The target was a bacterial protein-tyrosine-phosphatase.

Target sequence: MEKPYQALVEDRIFFGGAKDVDQMVTNEGVEVVVDLREEAEACASNSTEVKWIQIPLGDNSEEPEAELFRSAIQEVVQAYRDGKKVAFHCGGGKGRTGTVAVGTLKELGLAKTLEEAEQQAKAIRPIIAVKPKQWESLRAIYGE

Starting minibinder sequence: SFDLPRRIRRLLRRLFREFRRLLRLILRGQGTREVRRQFRRTRHRLIMAFLEGQREQADAFRAALQRVKSERDVDATYRYYV

Folding the sequences together gives this model.
Amino acid sequence: MEKPYQALVEDRIFFGGAKDVDQMVTNEGVEVVVDLREEAEACASNSTEVKWIQIPLGDNSEEPEAELFRSAIQEVVQAYRDGKKVAFHCGGGKGRTGTVAVGTLKELGLAKTLEEAEQQAKAIRPIIAVKPKQWESLRAIYGE
Amino acid sequence: SFDLPRRIRRLLRRLFREFRRLLRLILRGQGTREVRRQFRRTRHRLIMAFLEGQREQADAFRAALQRVKSERDVDATYRYYV
């Protein structure tokens, strides 16, 4: 069976849904978990060794959440630049996760535009689906 | 205590008051979905404000805030970090 999570960048940045977090920690050695769920009360991993960073993004927020998405992208990128393996996720690994994936590729300069970043991220995890308000947040962050 | 800019210390004080207020609602059984949402967002704002003023201890501060279960925990965290 194919893995339910994917590597976004090298063997260093991973993404998926909440059900995938234990596997990302166990299989890949993820040290930092960026949890994109405002609804979470605890890390989805059973490990006590991972650094749990909650960014309390709404699943279907009626408002753009640019500052929270900026925070999430910066935590992922900072962990990567610090030499750590990092995973980010929401519930299903689609909307909030897709948005942070696009932003991460843009922030690291691996894509020249948000559209190119989305194409790259979808090629890796086809089920991501950036919602209109999430796109609005990305455009606010990156000026596109 | 840590060497925090005055602006950051004032912001943390304001955010801690809101954090305590929201926790109190939760502890009284008045923790609606919206109250719990605001509690977690206020916690995030506390962490980001502290990180701007003191990066070295930000991980410890985050962990302390995530362990808060009572108003006593809030007071202890405030006194130690602010």

All structures and binding outcomes described here were predicted by computation, and none was measured in an assay.

## Step 1: R62M

Following R62M in helix 3 of the binder, predicted binding to the target was reduced. R62 had rested against target I53 and formed a salt bridge with target E75, whereas the methionine variant could not be placed reliably on the target. Methionine offers a long nonpolar chain but no charge, so loss of the pairing with E75 was a plausible cause. The starting design remained the baseline.

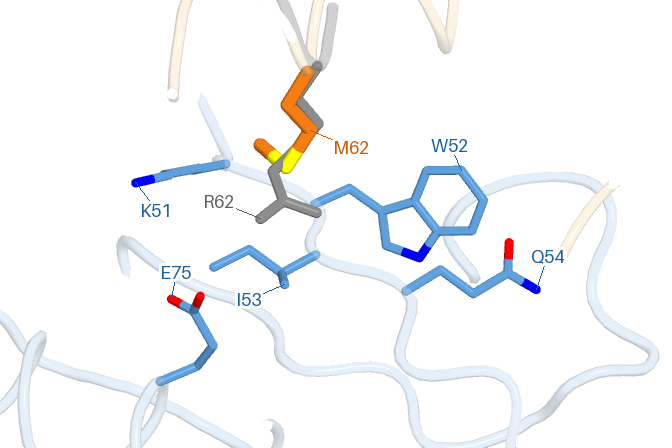
R62M, with the old side chain in gray, the new one in orange, and target K51, W52, I53, Q54 and E75 in blue. Each close-up shows one of several predicted models, with close polar atoms joined by dashes; the text goes by what most predictions agree on, which may be fewer bonds.

## Step 2: R40H

R40H, placed in helix 2 of the baseline, appeared favorable to predicted binding. R40 had lain against target E38, hydrogen-bonded to its backbone and formed a salt bridge with target E41. Histidine kept the backbone bond, gave up the salt bridge and settled against target Q54. Elsewhere, binder Q66 gained a hydrogen bond to the backbone of target W52. The compact polar ring may have allowed the binder to seat better, and R40H was carried forward.

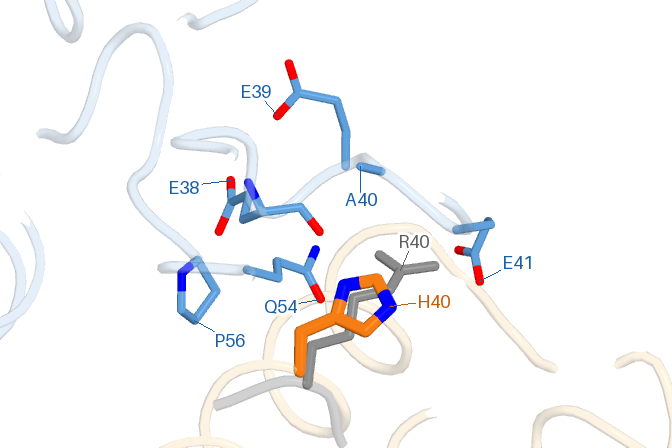
R40H beside target E38, E39, A40, E41, Q54 and P56.

## Step 3: M48Q

When introduced into helix 2, M48Q severely impaired predicted binding. Both methionine and glutamine only grazed target S71, so the contacts did not explain why the more polar side chain cost so much. The baseline kept M48.

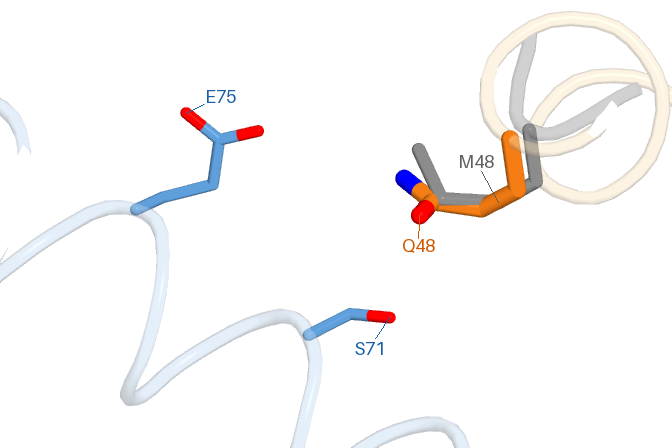
M48Q with target S71 and E75.

## Step 4: R37N, H44R and Q66N

In the modelled complex, the variant carrying R37N and H44R in helix 2 and Q66N in helix 3 bound far less favorably than the baseline. H44 had sat against target P56 and L68. R44 instead formed salt bridges with target E38, E63 and E65, hydrogen-bonded to S61 and lay along L57, G58 and L68. N37 lost the arginine's salt bridges to target E38 and E63, and N66 left target W52 for the backbone of Q54.

The binder also shifted. Its H40 gained contacts with target E38, E39 and E41, while its R41 lost the salt bridges to target E38 and E65 and its packing against P56. R44 may have competed with R41 for the same carboxylates, although no single mutation could be blamed. None was retained.

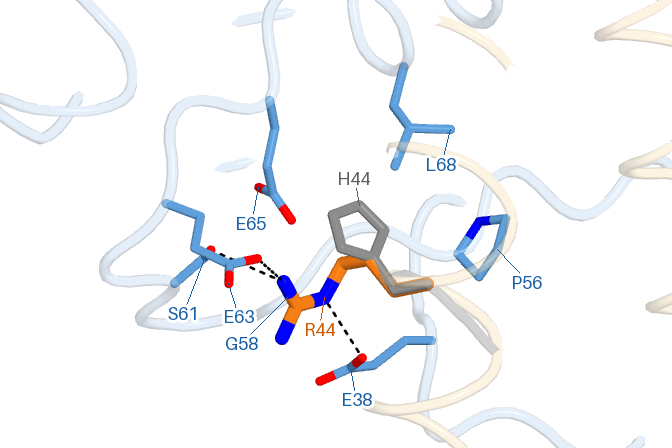
H44R among target E38, P56, G58, S61, E63, E65 and L68, with the earlier binder superimposed on the new pose.

## Step 5: L51K

After L51K was made in helix 2, predicted binding was enhanced. The leucine had made no persistent contact with the target, but the lysine formed a salt bridge with target E75, already the partner of binder R62. The gain probably came from bringing a flexible, positively charged side chain within reach of this carboxylate without sacrificing an existing contact. L51K joined R40H in the baseline.

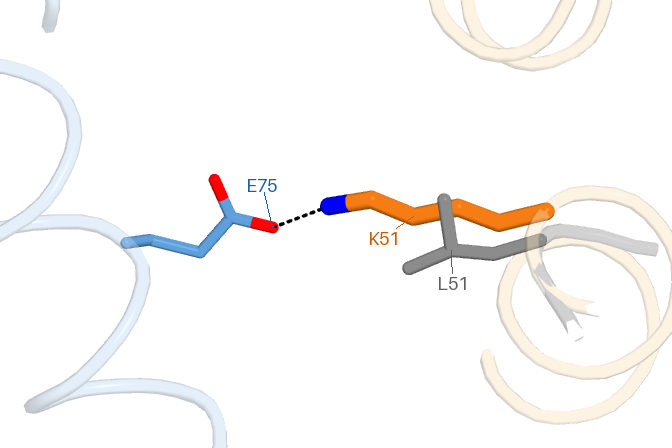
L51K with target E75.

## Step 6: R62E

In the predictions, R62E in helix 3 seemed unfavorable to binding. The arginine's salt bridge with target E75 and its packing against I53 gave way to glancing contacts with target W52 and I53. Reversing the charge also put an acid in the neighborhood of E75, but the similar outcome with neutral methionine suggested that losing the positive charge was enough to do harm. R62 was kept.

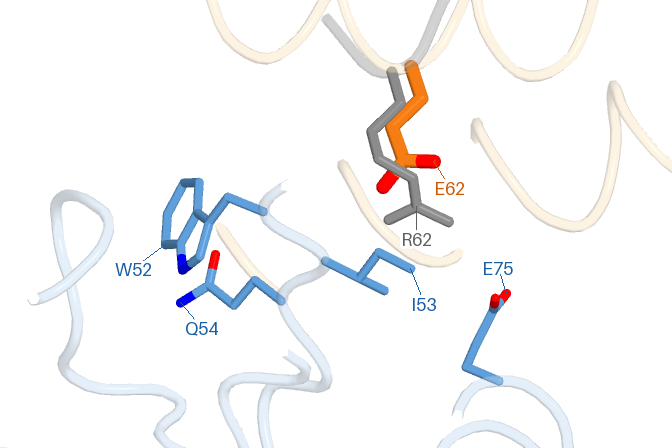
R62E near target W52, I53, Q54 and E75.

## Step 7: H40W

Introducing H40W into helix 2 greatly impaired predicted binding. In this baseline, H40 hydrogen-bonded to the backbone at target E38 and A40 and rested on Q54. Tryptophan made none of these contacts and leaned on target E38 and P56. Binder H44 and Q66 gained hydrogen bonds to target S71 and the Q54 backbone, respectively. However, the salt bridges from binder R36 to target E41 and from binder R41 to target E38 disappeared, as did the packing of binder R37 against E38. The bulky indole probably disturbed the polar network along this acidic target loop, and it was not adopted.

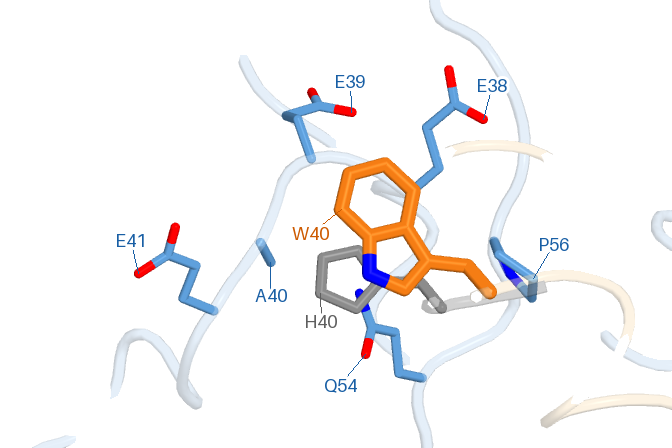
H40W with target E38, E39, A40, E41, Q54 and P56.

## Step 8: H44M, K51L and D59R

The variant combining H44M and K51L in helix 2 with D59R in helix 3 was computed to bind far less favorably than the baseline. No dependable arrangement of the complex emerged, so only the earlier contacts could be examined. H44 had touched target P56 and L68, binder K51 had paired with target E75, and D59 had paired with the target's own K51. K51L undid the mutation of step 5, and D59R would be expected to repel the target lysine. Either could have contributed, while the effect of H44M remained unknown. The baseline was unchanged.

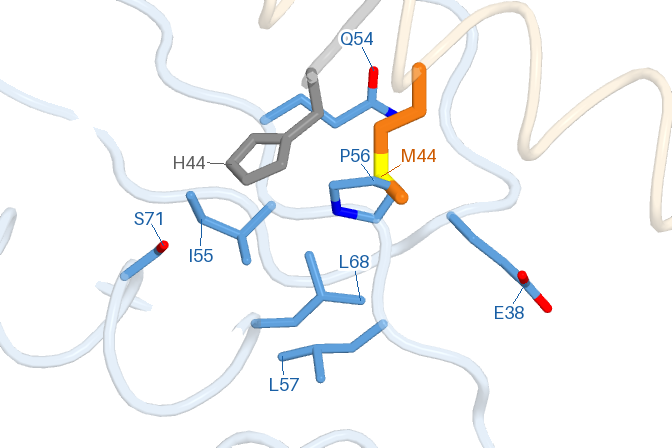
H44M with target E38, Q54, I55, P56, L57, L68 and S71, the variant being overlaid on the earlier design's pose.

## Step 9: H40R

Following H40R, which restored the starting residue in helix 2, predicted binding was sharply reduced. Arginine kept the hydrogen bond to the target E38 backbone and recovered the salt bridge with E41, and binder H44 gained a hydrogen bond to target S71. The histidine's contacts with the target A40 backbone and Q54 were lost. Together with step 2, this suggested that a close polar fit mattered more here than a full positive charge. H40 stayed in the baseline.

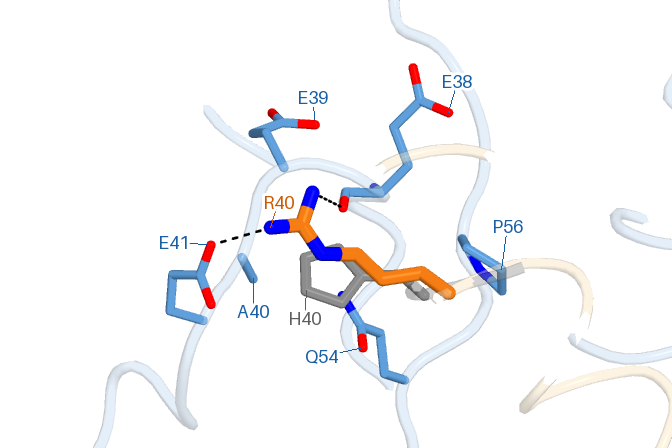
H40R alongside target E38, E39, A40, E41, Q54 and P56.

## Step 10: R36N

R36N, placed in helix 2 of the baseline, appeared strongly unfavorable to predicted binding. R36 had formed a salt bridge with target E41, whereas asparagine found no lasting partner on the target. Being shorter and neutral, it presumably lacked both the reach and the charge to engage that glutamate. The mutation was discarded.

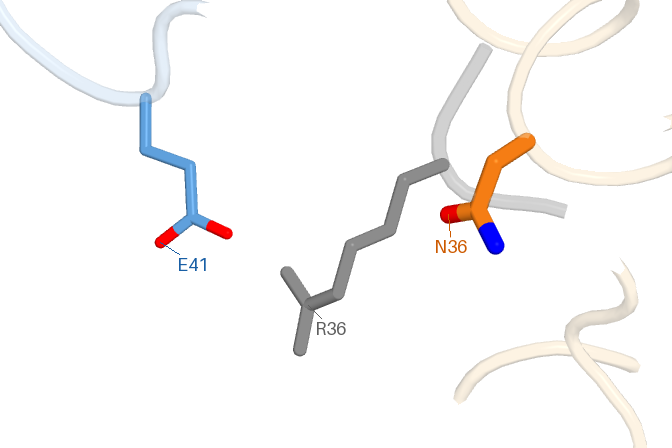
R36N with target E41.

## Step 11: H40I, R41V and R43S

When introduced together into helix 2, H40I, R41V and R43S greatly impaired modelled binding. I40 touched target Q54 and P56 but could not reproduce the histidine's hydrogen bonds to the loop backbone. V41 stayed against target P56, without the arginine's hydrogen bond to that residue's backbone or its salt bridges to E38 and E65. S43 lost the hydrogen bond to target Q54.

The binder moved on the target, and its R33, R37 and H44 found new partners in target E38, E65 and S71, respectively. Meanwhile, binder R36 parted from target E41, and H44 from target P56 and L68. The combined loss of polar anchors probably let the helix slip, but the individual effects were not resolved. None of the mutations was kept.

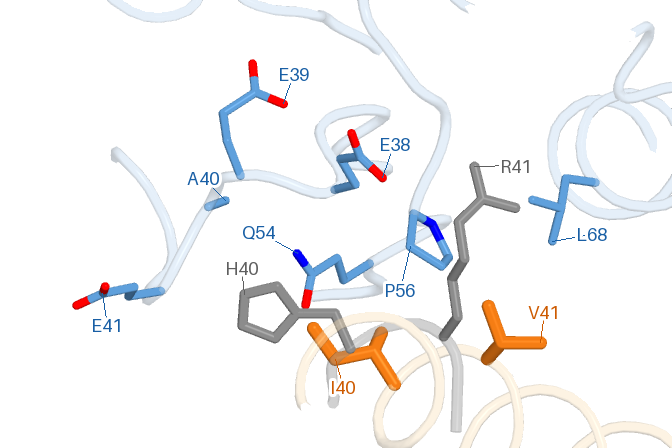
H40I and R41V with target E38, E39, A40, E41, Q54, P56 and L68.

## Step 12: R41F

In the modelled complex, the helix 2 variant R41F bound about as favorably as the baseline. Phenylalanine gave up the salt bridges with target E38 and E65, along with the backbone hydrogen bond and packing at P56, and lay against target L68 instead. The new hydrophobic contact may have offset the lost interactions, which would mean that this position could use either the acidic or the nonpolar surface nearby. With no clear gain, the baseline kept R41.

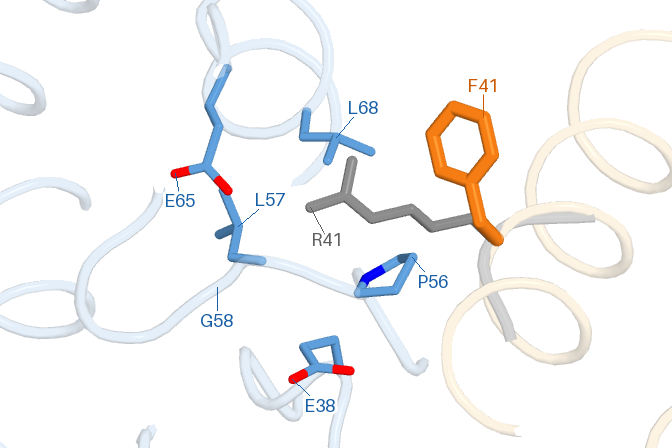
R41F among target E38, P56, L57, G58, E65 and L68.

## Step 13: R37N, H40W and R41W

After R37N, H40W and R41W were made in helix 2, predicted binding was greatly reduced. The variant had no well-defined position on the target. All of the replaced residues had engaged target E38, R37 and R41 through salt bridges and H40 through its backbone, so the hold on the acidic loop was probably weakened. H40W alone had been very damaging in step 7, and the other mutations could not be judged separately. The baseline was retained.

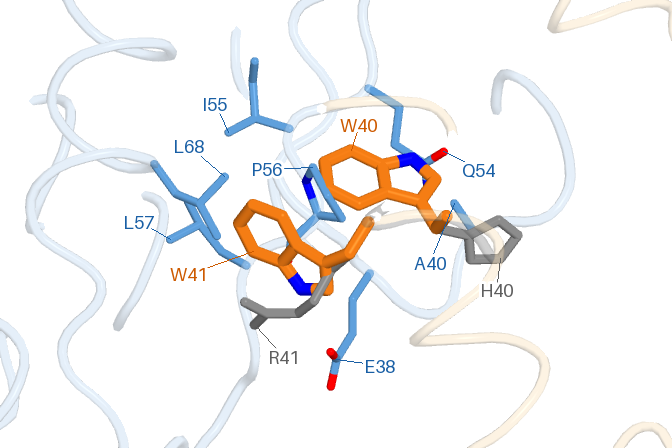
H40W and R41W with target E38, A40, Q54, I55, P56, L57 and L68, the variant being superimposed on the earlier design's pose.

## Step 14: R33K, R36M and R37L

The combination of R33K, R36M and R37L in helix 2 seemed highly unfavorable to computed binding. The predicted complex was too uncertain for new contacts to be assigned. R33 had made no regular contact, and lysine preserved its charge, but R36 and R37 had formed salt bridges with target E41 and E38, respectively. Facing these glutamates with nonpolar side chains was a likely cause, consistent with the cost of replacing R36 alone in step 10. The set was not carried forward.

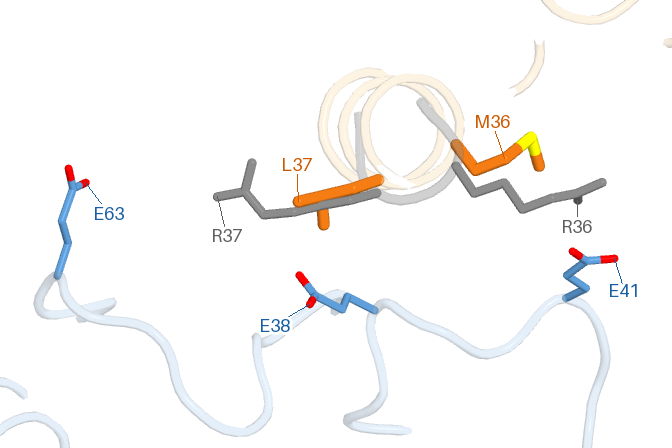
R37L and R36M near target E38, E41 and E63.

## Step 15: R62Y

When introduced into helix 3, R62Y severely impaired predicted binding. Tyrosine preserved the packing against target I53 and added a hydrogen bond to the Q54 backbone, but it lost the salt bridge with target E75. Methionine, glutamate and tyrosine all lacked the positive charge and all fared worse than arginine, which pointed to that pairing as the important feature. The contacts did not show why tyrosine cost more than glutamate. R62 again remained.

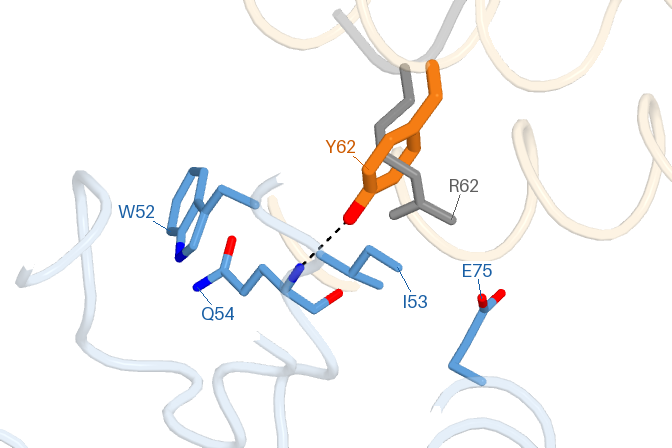
R62Y with target W52, I53, Q54 and E75.

## Step 16: R43W, M48G and Q66D

The variant with R43W and M48G in helix 2 and Q66D in helix 3 was predicted to bind far less favorably than the baseline. Its placement on the target could not be established. Previously, R43 had hydrogen-bonded to target Q54, M48 had brushed target S71, and Q66 had rested against target W52 while bonding to its backbone. These contacts may have been disrupted, and glycine tends to destabilize helices, but the possible causes could not be separated. All three mutations were dropped.

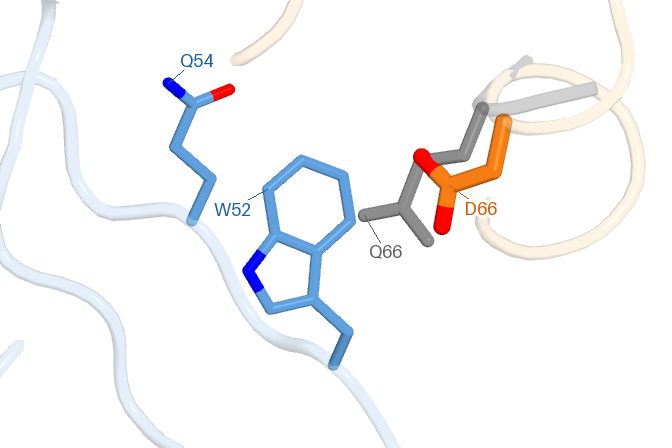
Q66D with target W52 and Q54, the variant being overlaid on the earlier design's pose.

## Step 17: H44F, R45K and A63L

Following H44F and R45K in helix 2 and A63L in helix 3, predicted binding was enhanced. Phenylalanine kept the histidine's contacts with target P56 and L68 and extended them to I55 and S71. Binder positions 45 and 63 made no sustained contact with the target before or after mutation. Fuller coverage of a largely hydrophobic patch by the phenyl ring was a plausible explanation, but H44F was not tested alone, and K45 or L63 could have acted through the binder's own structure. All three mutations entered the baseline.

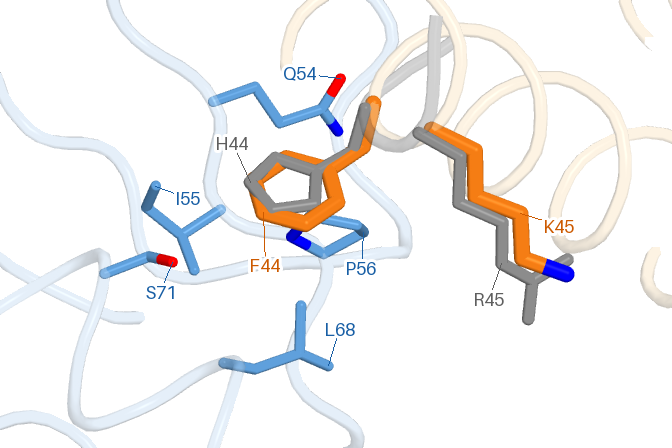
H44F and R45K with target Q54, I55, P56, L68 and S71.

## Step 18: F44V

F44V, placed in helix 2 of the new baseline, appeared strongly unfavorable to predicted binding. F44 had spanned target I55, P56, L68 and S71, whereas the valine variant yielded no trustworthy binding geometry. Valine is also hydrophobic, but it was probably too short to cover this surface, and its β-branched side chain is less suited to a helix. F44 was retained.

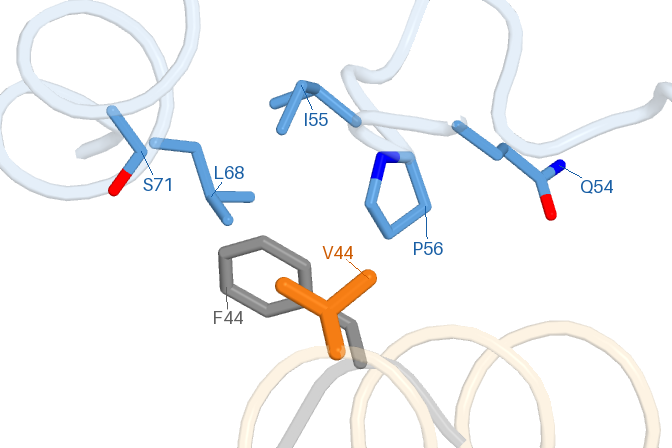
F44V beside target Q54, I55, P56, L68 and S71.

## Final design and preferences of the target

The best design overall was that of step 17, which carried R40H, H44F, R45K, L51K and A63L. It was predicted to bind far more favorably than the starting design, and its interface was modelled with confidence.

Final sequence: SFDLPRRIRRLLRRLFREFRRLLRLILRGQGTREVRRQFHRTRFKLIMAFKEGQREQADAFRLALQRVKSERDVDATYRYYV

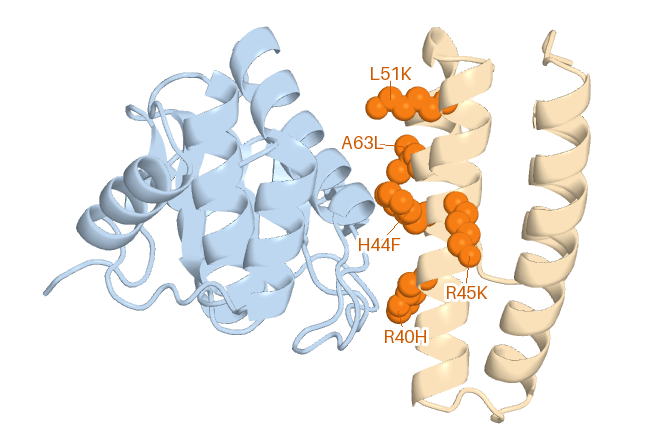
The whole final complex, with the target in pale blue, the binder in pale orange and the side chains that differ from the start as orange spheres.

The predictions favored a binder that combined aromatic packing with charged and hydrogen-bonding contacts around it. At binder position 44, the preferred design placed phenylalanine across target I55, P56, L68 and S71. At position 40, histidine was favored over arginine and tryptophan, and in the final complex it hydrogen-bonded to target E41 and the backbone of E38 and A40 while resting on Q54. Long, positively charged side chains were favored at binder position 36, facing target E41, and at positions 51 and 62, facing target E75.

Binder R41 paired with target E38 and E65, although phenylalanine served about equally well there. Methionine was strongly preferred to glutamine at position 48, for reasons the contacts did not reveal. The interface was completed by binder R37 with target E38, binder R43 with target Q54, binder D59 with target K51 and binder Q66 with target W52. These were mutated only in combinations, so their individual importance remained uncertain.

The predictions argued against removing the positive charge at binder position 36 or 62, enlarging the side chain at 40, shrinking the ring at 44 to valine, or stripping several polar contacts from the acidic loop at once. They also cautioned against judging a mutation by its new contacts alone, since several variants gained contacts while disrupting existing ones and were predicted to bind much less well.